User: What surface does this minibinder cover on its target, a bacterial Crp/Fnr family transcriptional regulator?

Target: MSIIADKESVCSLCRCHIKENTLFTGLNDAQLDAFKEAVVINHHKKREIVFMEGDDCSGLYIIRTGRVKVVRSSSTGKEQIINIMNPGDLLGFEVFYNGRNYKNTAVAMEDCELCYIERHSFFKILENEPGIARKLILSLGRELNSAYERIGYLGLLNAREKLAHLLYTLAAQYGEKVDGGGVKLNLTLSRLEIAELLGITQETSIRLLKSFKEEGVIEIKRKEIIIKSLARLKALGE

Starting binder: DRRWRAYRFRLRNGDSFYVFGRRRERRPELEELDDGRYYVVFRNRNGRRPQPLPYNIWRLLRRYRYDVEELSDREFRRFLR

Modelled complex:
């Protein structure tokens, strides 16, 4: 059950439903004109790369529909999922710290619609529209806090505690109550993706999920995870 | 919106993207400019407004014919999926 997952607003740009308090909600006419002059909206199919580490950092993306994972790779090819971005979220933050290249790879997790704004056009909008800059600052602040929370649990928790914390957090963001009192996650993650979120091996991810299933903490049906007790998950991730 | 028109560019490989043109601008075209890249170019009687495309899209445009179509607000929402 997630209040955030159920809360939607209308995108001022195209009138589709998006998460409230994004750059595209509540725009006045001048702000809307500024975005419309600069925006390119495109589609990405599931598994398509939106941008790759090392690509010229040409612009910023805002997700309209679908979900995108942000992945960082080591020199040996190990991958870490840095974040999962949802409708209304920003992608391509590298534009803000004078980077010439994207430092992460962005991959569509499902069919997506993205708004793209070229970097110089975007900074011109920020310069001319302080209300948009204010919304951006608030959005970046929330993302920074979320990143600190992720660093905290990745550094302090063991693998079992990490999985419990992840599932609890995902239930808050993507959970939906189902008949029988459980909470279904409306986000499908492979065992590899879970491992990449937690910085553990895929083998460990598989073993821990099996253990949670055997303990009755979760139920797994056709790759859907149903959480049987949020209270038990919270206790396990402490 | 009465001040803006939405356009869909459809590539033969099935990819699409969308842009907004001002009411008084003509239907836009894709043009290769001197840097070897493709832009969406809007024109009115006073000049032109090239709009840059994301890195991956402009590179693909060199190899594909395209169609461009103006969309109503309802059609625009229906085609963003």
């Amino acid at each position: 059950m997630s209040i955030i997952a159920d809360k939607e607003s209308v995108c001022s740009l195209c009138r589709c439903h998006i998460k409230e308090n994004t750059l595209f909600t509540g725009l006045n006419d001048a702000q809307l004109d500024a975005f419309k002059e600069a925006v390119v909206i495109n589609h990405h199919k599931k598994r398509e790369i939106v941008f790759m580490e090392g690509d010229d950092c040409s612009g910023l993306y805002i997700i309209r529909t679908g979900r995108v994972k942000v992945v960082r790779s080591s020199s040996t090819g190990k991958e870490q999922i840095i974040n999962i971005m949802n409708p209304g979220d920003l992608l391509g933050f590298e534009v803000f710290y004078n980077g010439r290249n994207y430092k992460n790879t962005a991959v569509a997790m499902e069919d997506c619609e993205l708004c793209y704004i070229e970097r110089h056009s975007f900074f011109k909008i920020l310069e001319n529209e302080p209300g948009i800059a204010r919304k951006l600052i608030l959005s970046l602040g929330r993302e920074l806090n979320s990143a600190y929370e992720r660093i905290g649990y990745l550094g302090l928790l063991n693998a079992r505690e990490k999985l419990a914390h992840l599932l609890y957090t995902l239930a808050a963001q993507y959970g939906e109550k189902v008949d029988g009192g459980g909470v279904k996650l409306n986000l499908t993650l492979s065992r590899l993706e879970i491992a990449e979120l937690l910085g553990i091996t895929q083998e460990t991810s598989i073993r821990l999920l099996k253990s949670f299933k055997e303990e009755g903490v979760i139920e797994i049906k056709r790759k859907e995870i149903i959480i049987k007790s949020l209270a038990r998950l919270k206790a396990l991730g402490e | 919106d009465r001040r803006w028109r939405a356009y869909r560019f459809r590539l033969r490989n099935g990819d699409s993207f969308y842009v907004f043109g001002r009411r008084r601008e003509r239907r836009p075209e894709l043009e290769e400019l001197d840097d070897g890249r493709y832009y969406v170019v809007f024109r009115n009687r006073n000049g032109r407004r090239p709009q840059p495309l994301p890195y991956n899209i402009w590179r693909l445009l060199r190899r594909y014919r395209y169609d461009v179509e103006e969309l109503s607000d309802r059609e625009f929402r229906r085609f963003l999926r």

Expert: It covers the target's strand from V40 to H43, the helix carrying D33, K36 and E37, and nearby Y116 and E118. The binder's second strand pairs with that target strand through backbone hydrogen bonding between binder Y18 and target I41. All structures and binding changes here are computed, with no measurement to confirm them.

User: What do P52→L and F79→L do in the binder?

Expert: This design is predicted to bind more tightly and becomes the best so far. In the fifth strand, L52 rests against target E118, as proline does. In the second helix, F79 has no steady contact, whereas L79 packs against target I41 and hydrogen-bonds through its backbone to target R15 and R64. Leucine may fit there more easily, though neither substitution is tested alone.

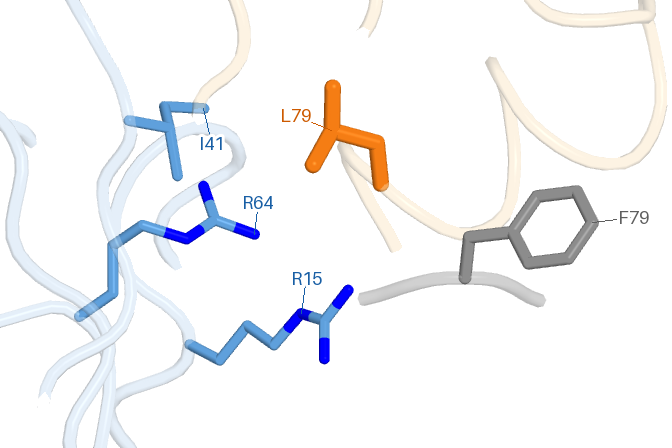
F79→L near target R15, I41 and R64, with the old side chain gray, the new one orange and target residues blue. Each close-up shows one of several predicted models, with close polar atoms joined by dashes; a bond that most other predictions lack is treated as absent in the text.

User: Building on that, what about W4→E with Y55→H?

Expert: The pair is expected to hurt badly. W4, in the first strand, lies across target D33, K36 and E37 and hydrogen-bonds to D33. Glutamate gains a salt bridge to K36 but covers less surface and puts negative charge beside D33. That probably outweighs the contacts H55 gains with target D55 and D56.

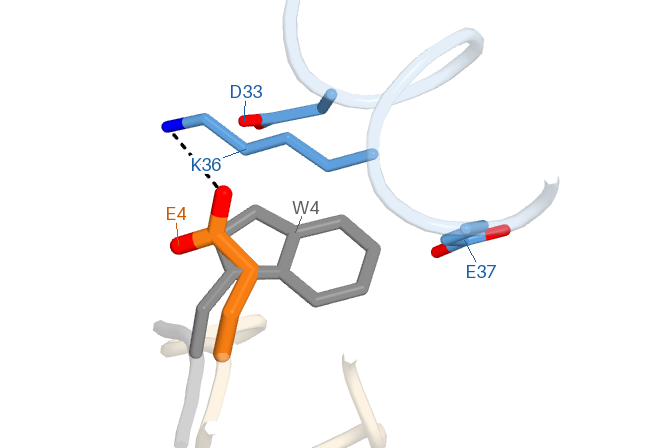
W4→E beside target D33, K36 and E37.

User: And S16→A with F20→Q?

Expert: They come out far behind in the prediction, with no reliable placement on the target. Both sit in the second strand, where S16 only grazes the target but F20 lies against target K36, V39 and I41. A polar amide may be a poor replacement for that ring.

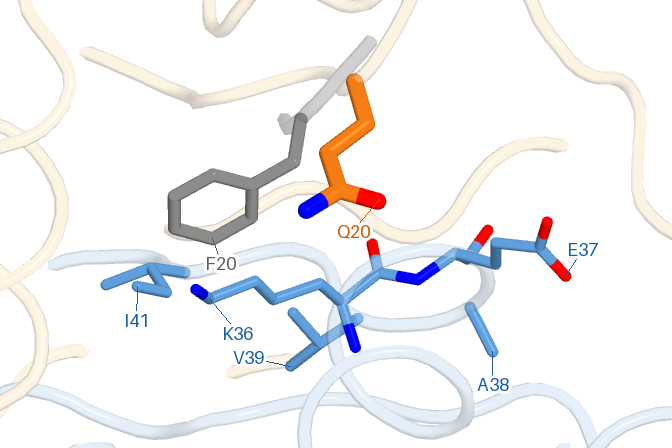
F20→Q near target K36, V39 and I41.

User: How does S16→D with L80→I fare?

Expert: It is predicted to bind far more weakly, and its position becomes uncertain. L80, in the second helix, only brushes target S12, L13 and K36, so the old contacts explain little.

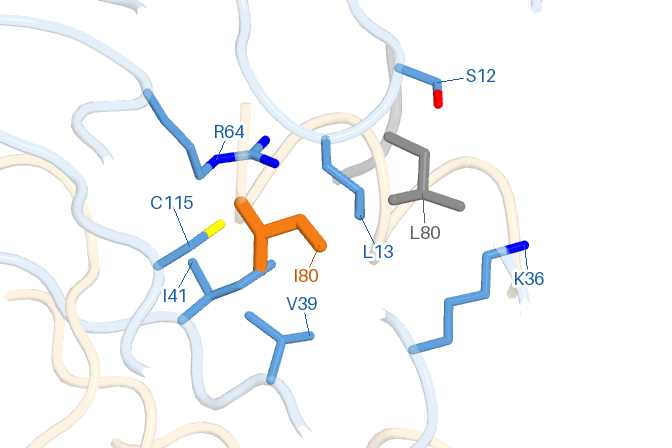
L80→I near target S12, L13 and K36.

User: What about S16→A with R81→E?

Expert: This is predicted to destabilize the complex greatly, leaving no dependable arrangement. The binder's terminal R81 hydrogen-bonds to target R15 through its backbone, which glutamate could also do, so the cause is unclear.

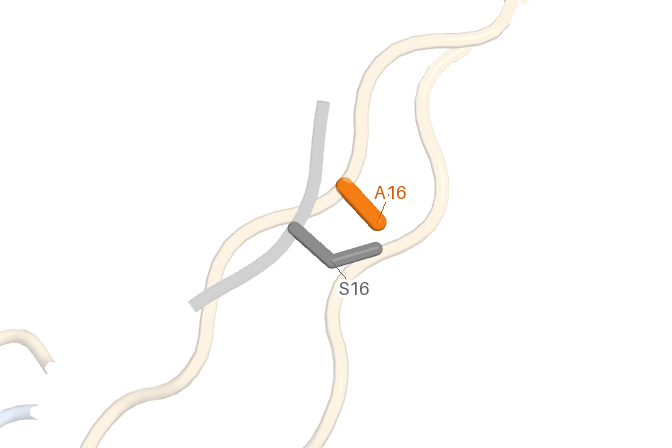
S16→A, with no target residue close enough to be drawn.

User: And L53→A with P54→D?

Expert: They are expected to hurt severely, and the binder has no clear docking position. In this loop, L53 contacts target V40, and P54 sits against target Y61 and Y116. Shrinking one and charging the other plausibly weakens this hydrophobic patch.

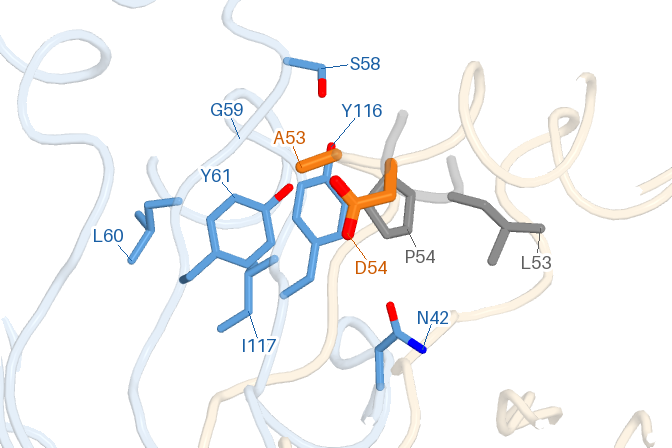
L53→A and P54→D near target N42, Y61 and Y116.

User: What happens with P54→V and L79→Q?

Expert: The design falls far behind in the prediction, without a trustworthy binding mode. Valine is nonpolar but lacks proline's backbone constraint, while glutamine puts a polar group where leucine meets target I41. Either could matter.

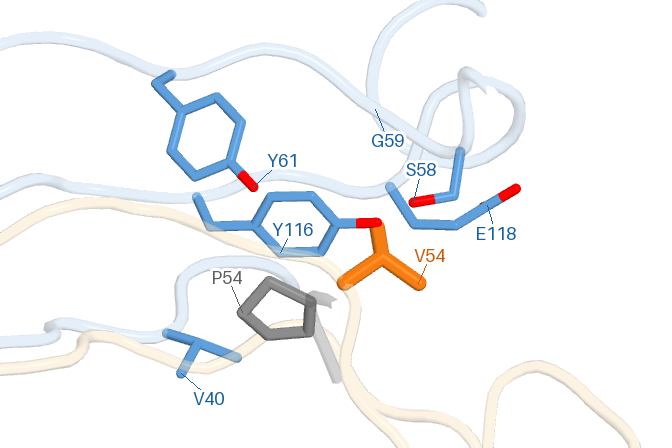
P54→V near target V40, Y61 and Y116.

User: How about V19→A with F20→Y?

Expert: Much weaker binding is predicted, with no settled placement. Alanine offers less surface to target V40 than V19 does, and tyrosine adds a hydroxyl that may not suit the patch around target V39 and I41.

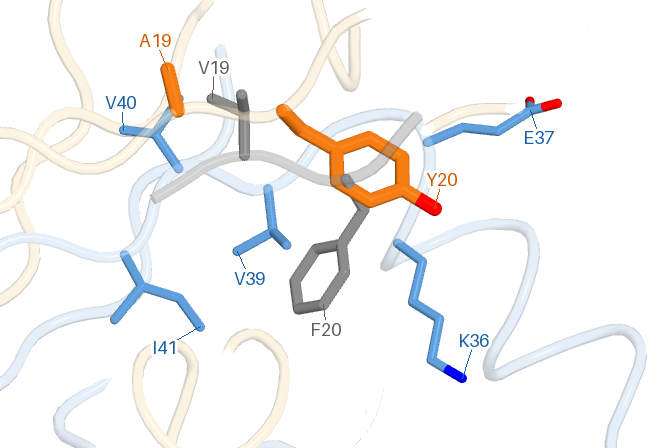
V19→A and F20→Y beside target K36, V39, V40 and I41.

User: And L53→M with L80→M?

Expert: Together they are predicted to destabilize the complex sharply, and the binder's location is unresolved. Both stay hydrophobic, but flexible methionine may fit target V40 less well than branched L53. L80 has little contact to lose.

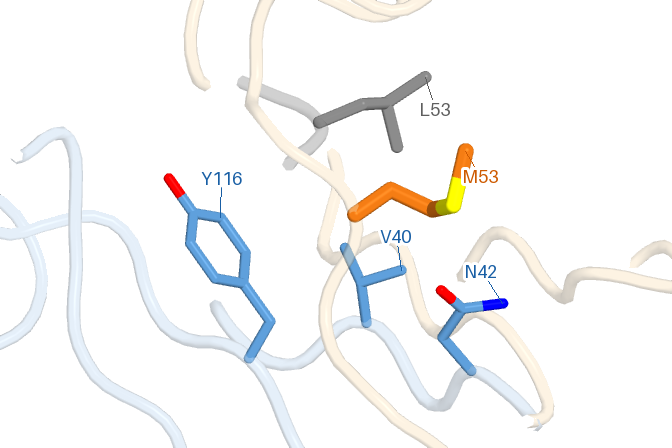
L53→M near target V40, N42 and Y116.

User: What do F17→T and P54→I do?

Expert: They are expected to hurt a great deal, with no convincing pose. Threonine removes the second-strand ring that covers target V40 and N42, and isoleucine replaces the proline against the target's tyrosines. Their shares of the loss cannot be separated.

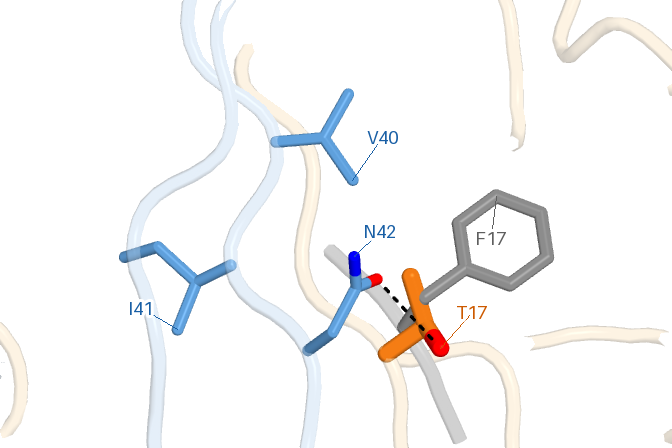
F17→T beside target V40, I41 and N42.

User: What about P54→G with L80→Q?

Expert: This design is predicted to bind much more weakly and cannot be placed reliably. Glycine leaves no side chain for target Y61 and Y116 and probably loosens the loop, while glutamine makes a peripheral position polar.

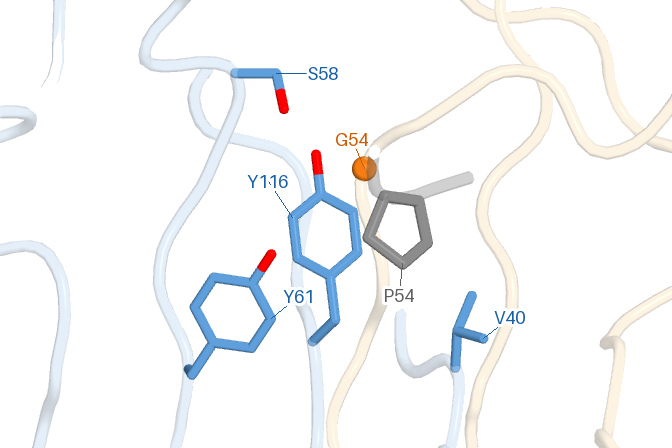
P54→G near target V40, Y61 and Y116.

User: And S16→T with L79→F?

Expert: The prediction puts them far behind, with the docking uncertain. Restoring phenylalanine may give up leucine's fit against target I41. The starting design docks with F79, however, so threonine may contribute too.

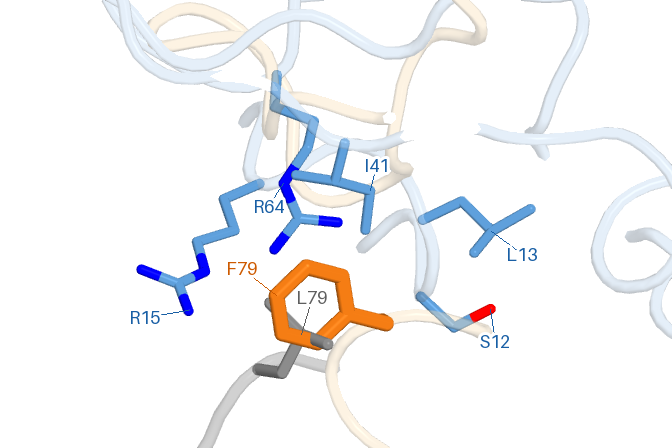
L79→F near target R15, I41 and R64.

User: How do Q51→I and L80→M fare?

Expert: They are predicted to stabilize the complex, and both carry forward in the new best design so far. Q51, in the fifth strand, hydrogen-bonds to the backbone of target A38 and V39. Isoleucine gives that up and only skims target E37, A38 and V40, while M80 brushes target K36 and R64. These contacts do not explain the gain. Since M80 is tolerated here, L53→M looks the likelier problem in the earlier methionine pair.

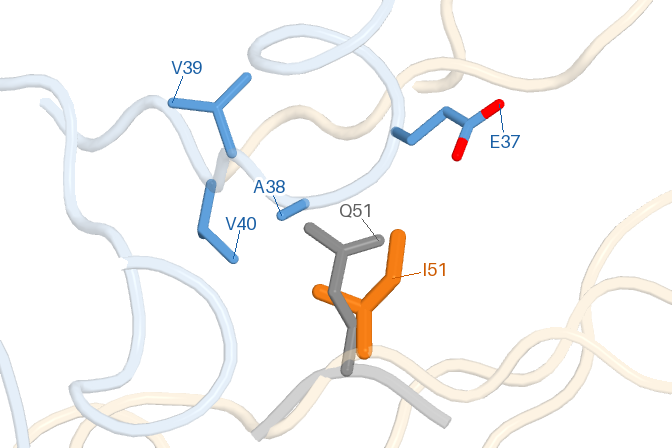
Q51→I beside target E37, A38, V39 and V40.

User: From there, what about S16→E with Y55→E?

Expert: Predicted binding is about unchanged, so neither is kept. E16 touches the target strand as lightly as serine does. E55, in the first helix, approaches the like charge of target D55 without evident net cost. Position 16 therefore does not strictly need serine.

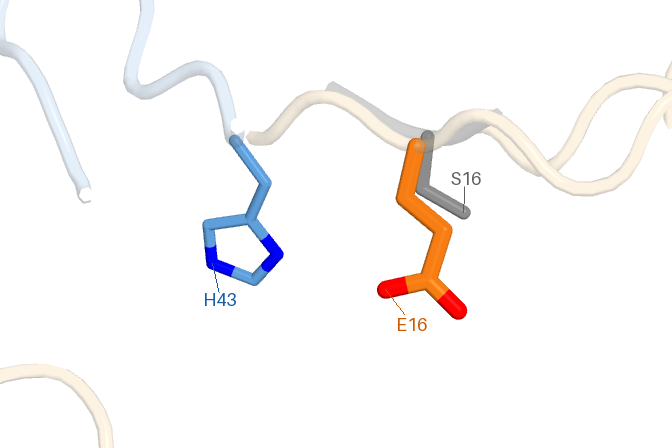
S16→E near target H43.

User: And D67→E with F76→Y?

Expert: They come out level in the prediction and are not carried forward. Neither acid at position 67, in the sixth strand, makes steady contact. Y76, in the second helix, gains a hydrogen bond to target K36, but binder R22 loses its packing against target E37, perhaps offsetting it.

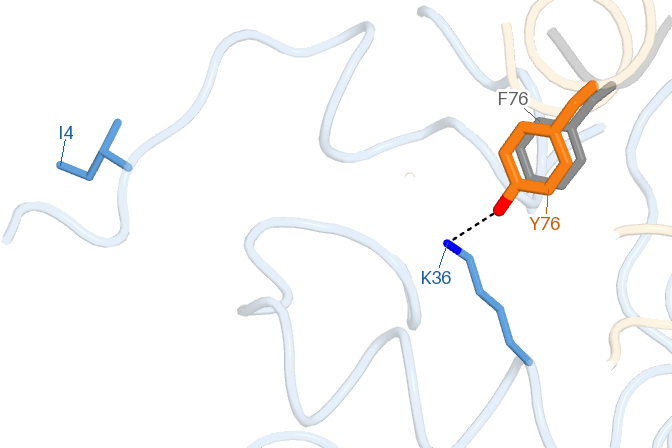
F76→Y near target I4 and K36.

User: What do I51→E and I57→V do?

Expert: They are predicted to destabilize the complex heavily, leaving no credible placement. Glutamate would bring negative charge near target E37, unlike glutamine or isoleucine. Valine shortens the first-helix side chain that reaches target N42. Either might be responsible.

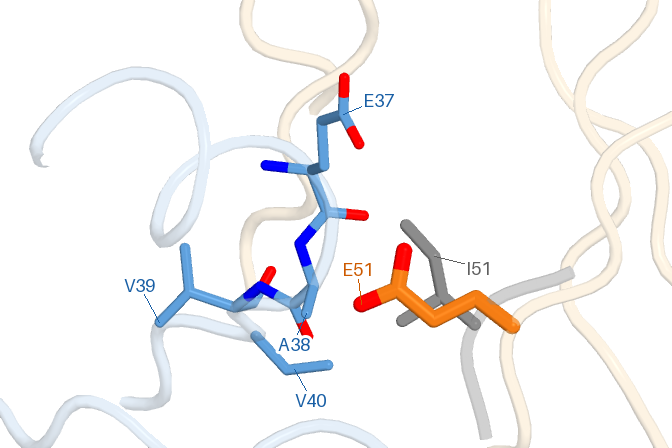
I51→E near target E37, A38, V39 and V40.

User: And S16→A with R49→G?

Expert: The pair is expected to hurt greatly, and the binding position is again undefined. R49 lies against target E37 and hydrogen-bonds to its backbone. Glycine removes that side chain and may loosen the fifth strand. Still, every design containing S16→A falls far behind, so alanine could share the blame.

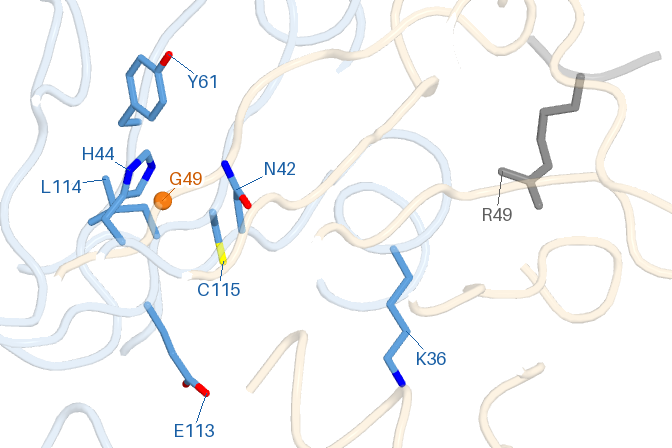
R49→G with target K36, N42, H44 and Y61.

User: Which design is best overall, and what does this target want?

Expert: The best combines Q51→I, P52→L, F79→L and L80→M. It is predicted to bind far more tightly than the starting design, with a confidently modelled interface.

Final binder: DRRWRAYRFRLRNGDSFYVFGRRRERRPELEELDDGRYYVVFRNRNGRRPILLPYNIWRLLRRYRYDVEELSDREFRRLMR

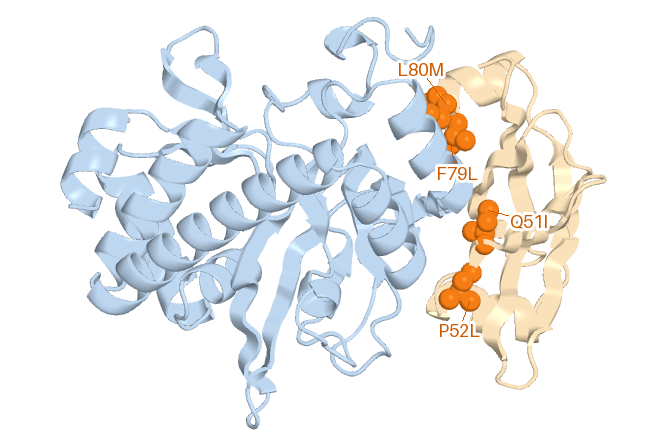
The final complex, with the target pale blue, the binder pale orange and side chains that differ from the start as orange spheres.

The predictions favor keeping binder Y18 paired with target I41, surrounded by nonpolar side chains: F17, V19 and L53 against target V40, F20 against target K36, V39 and I41, and L79 against target I41. They also favor proline at binder position 54 beside target Y116, and I57 reaching target N42. The target's acidic helix appears to suit the broad ring of binder W4 and the positive charges of binder R3, R22 and R49.

The changes to avoid, by these predictions, are shrinking the hydrophobic contacts or making them polar, replacing binder P54, and placing acids near target D33 or E37. Because every substitution comes paired with another, these preferences for individual positions remain inferences.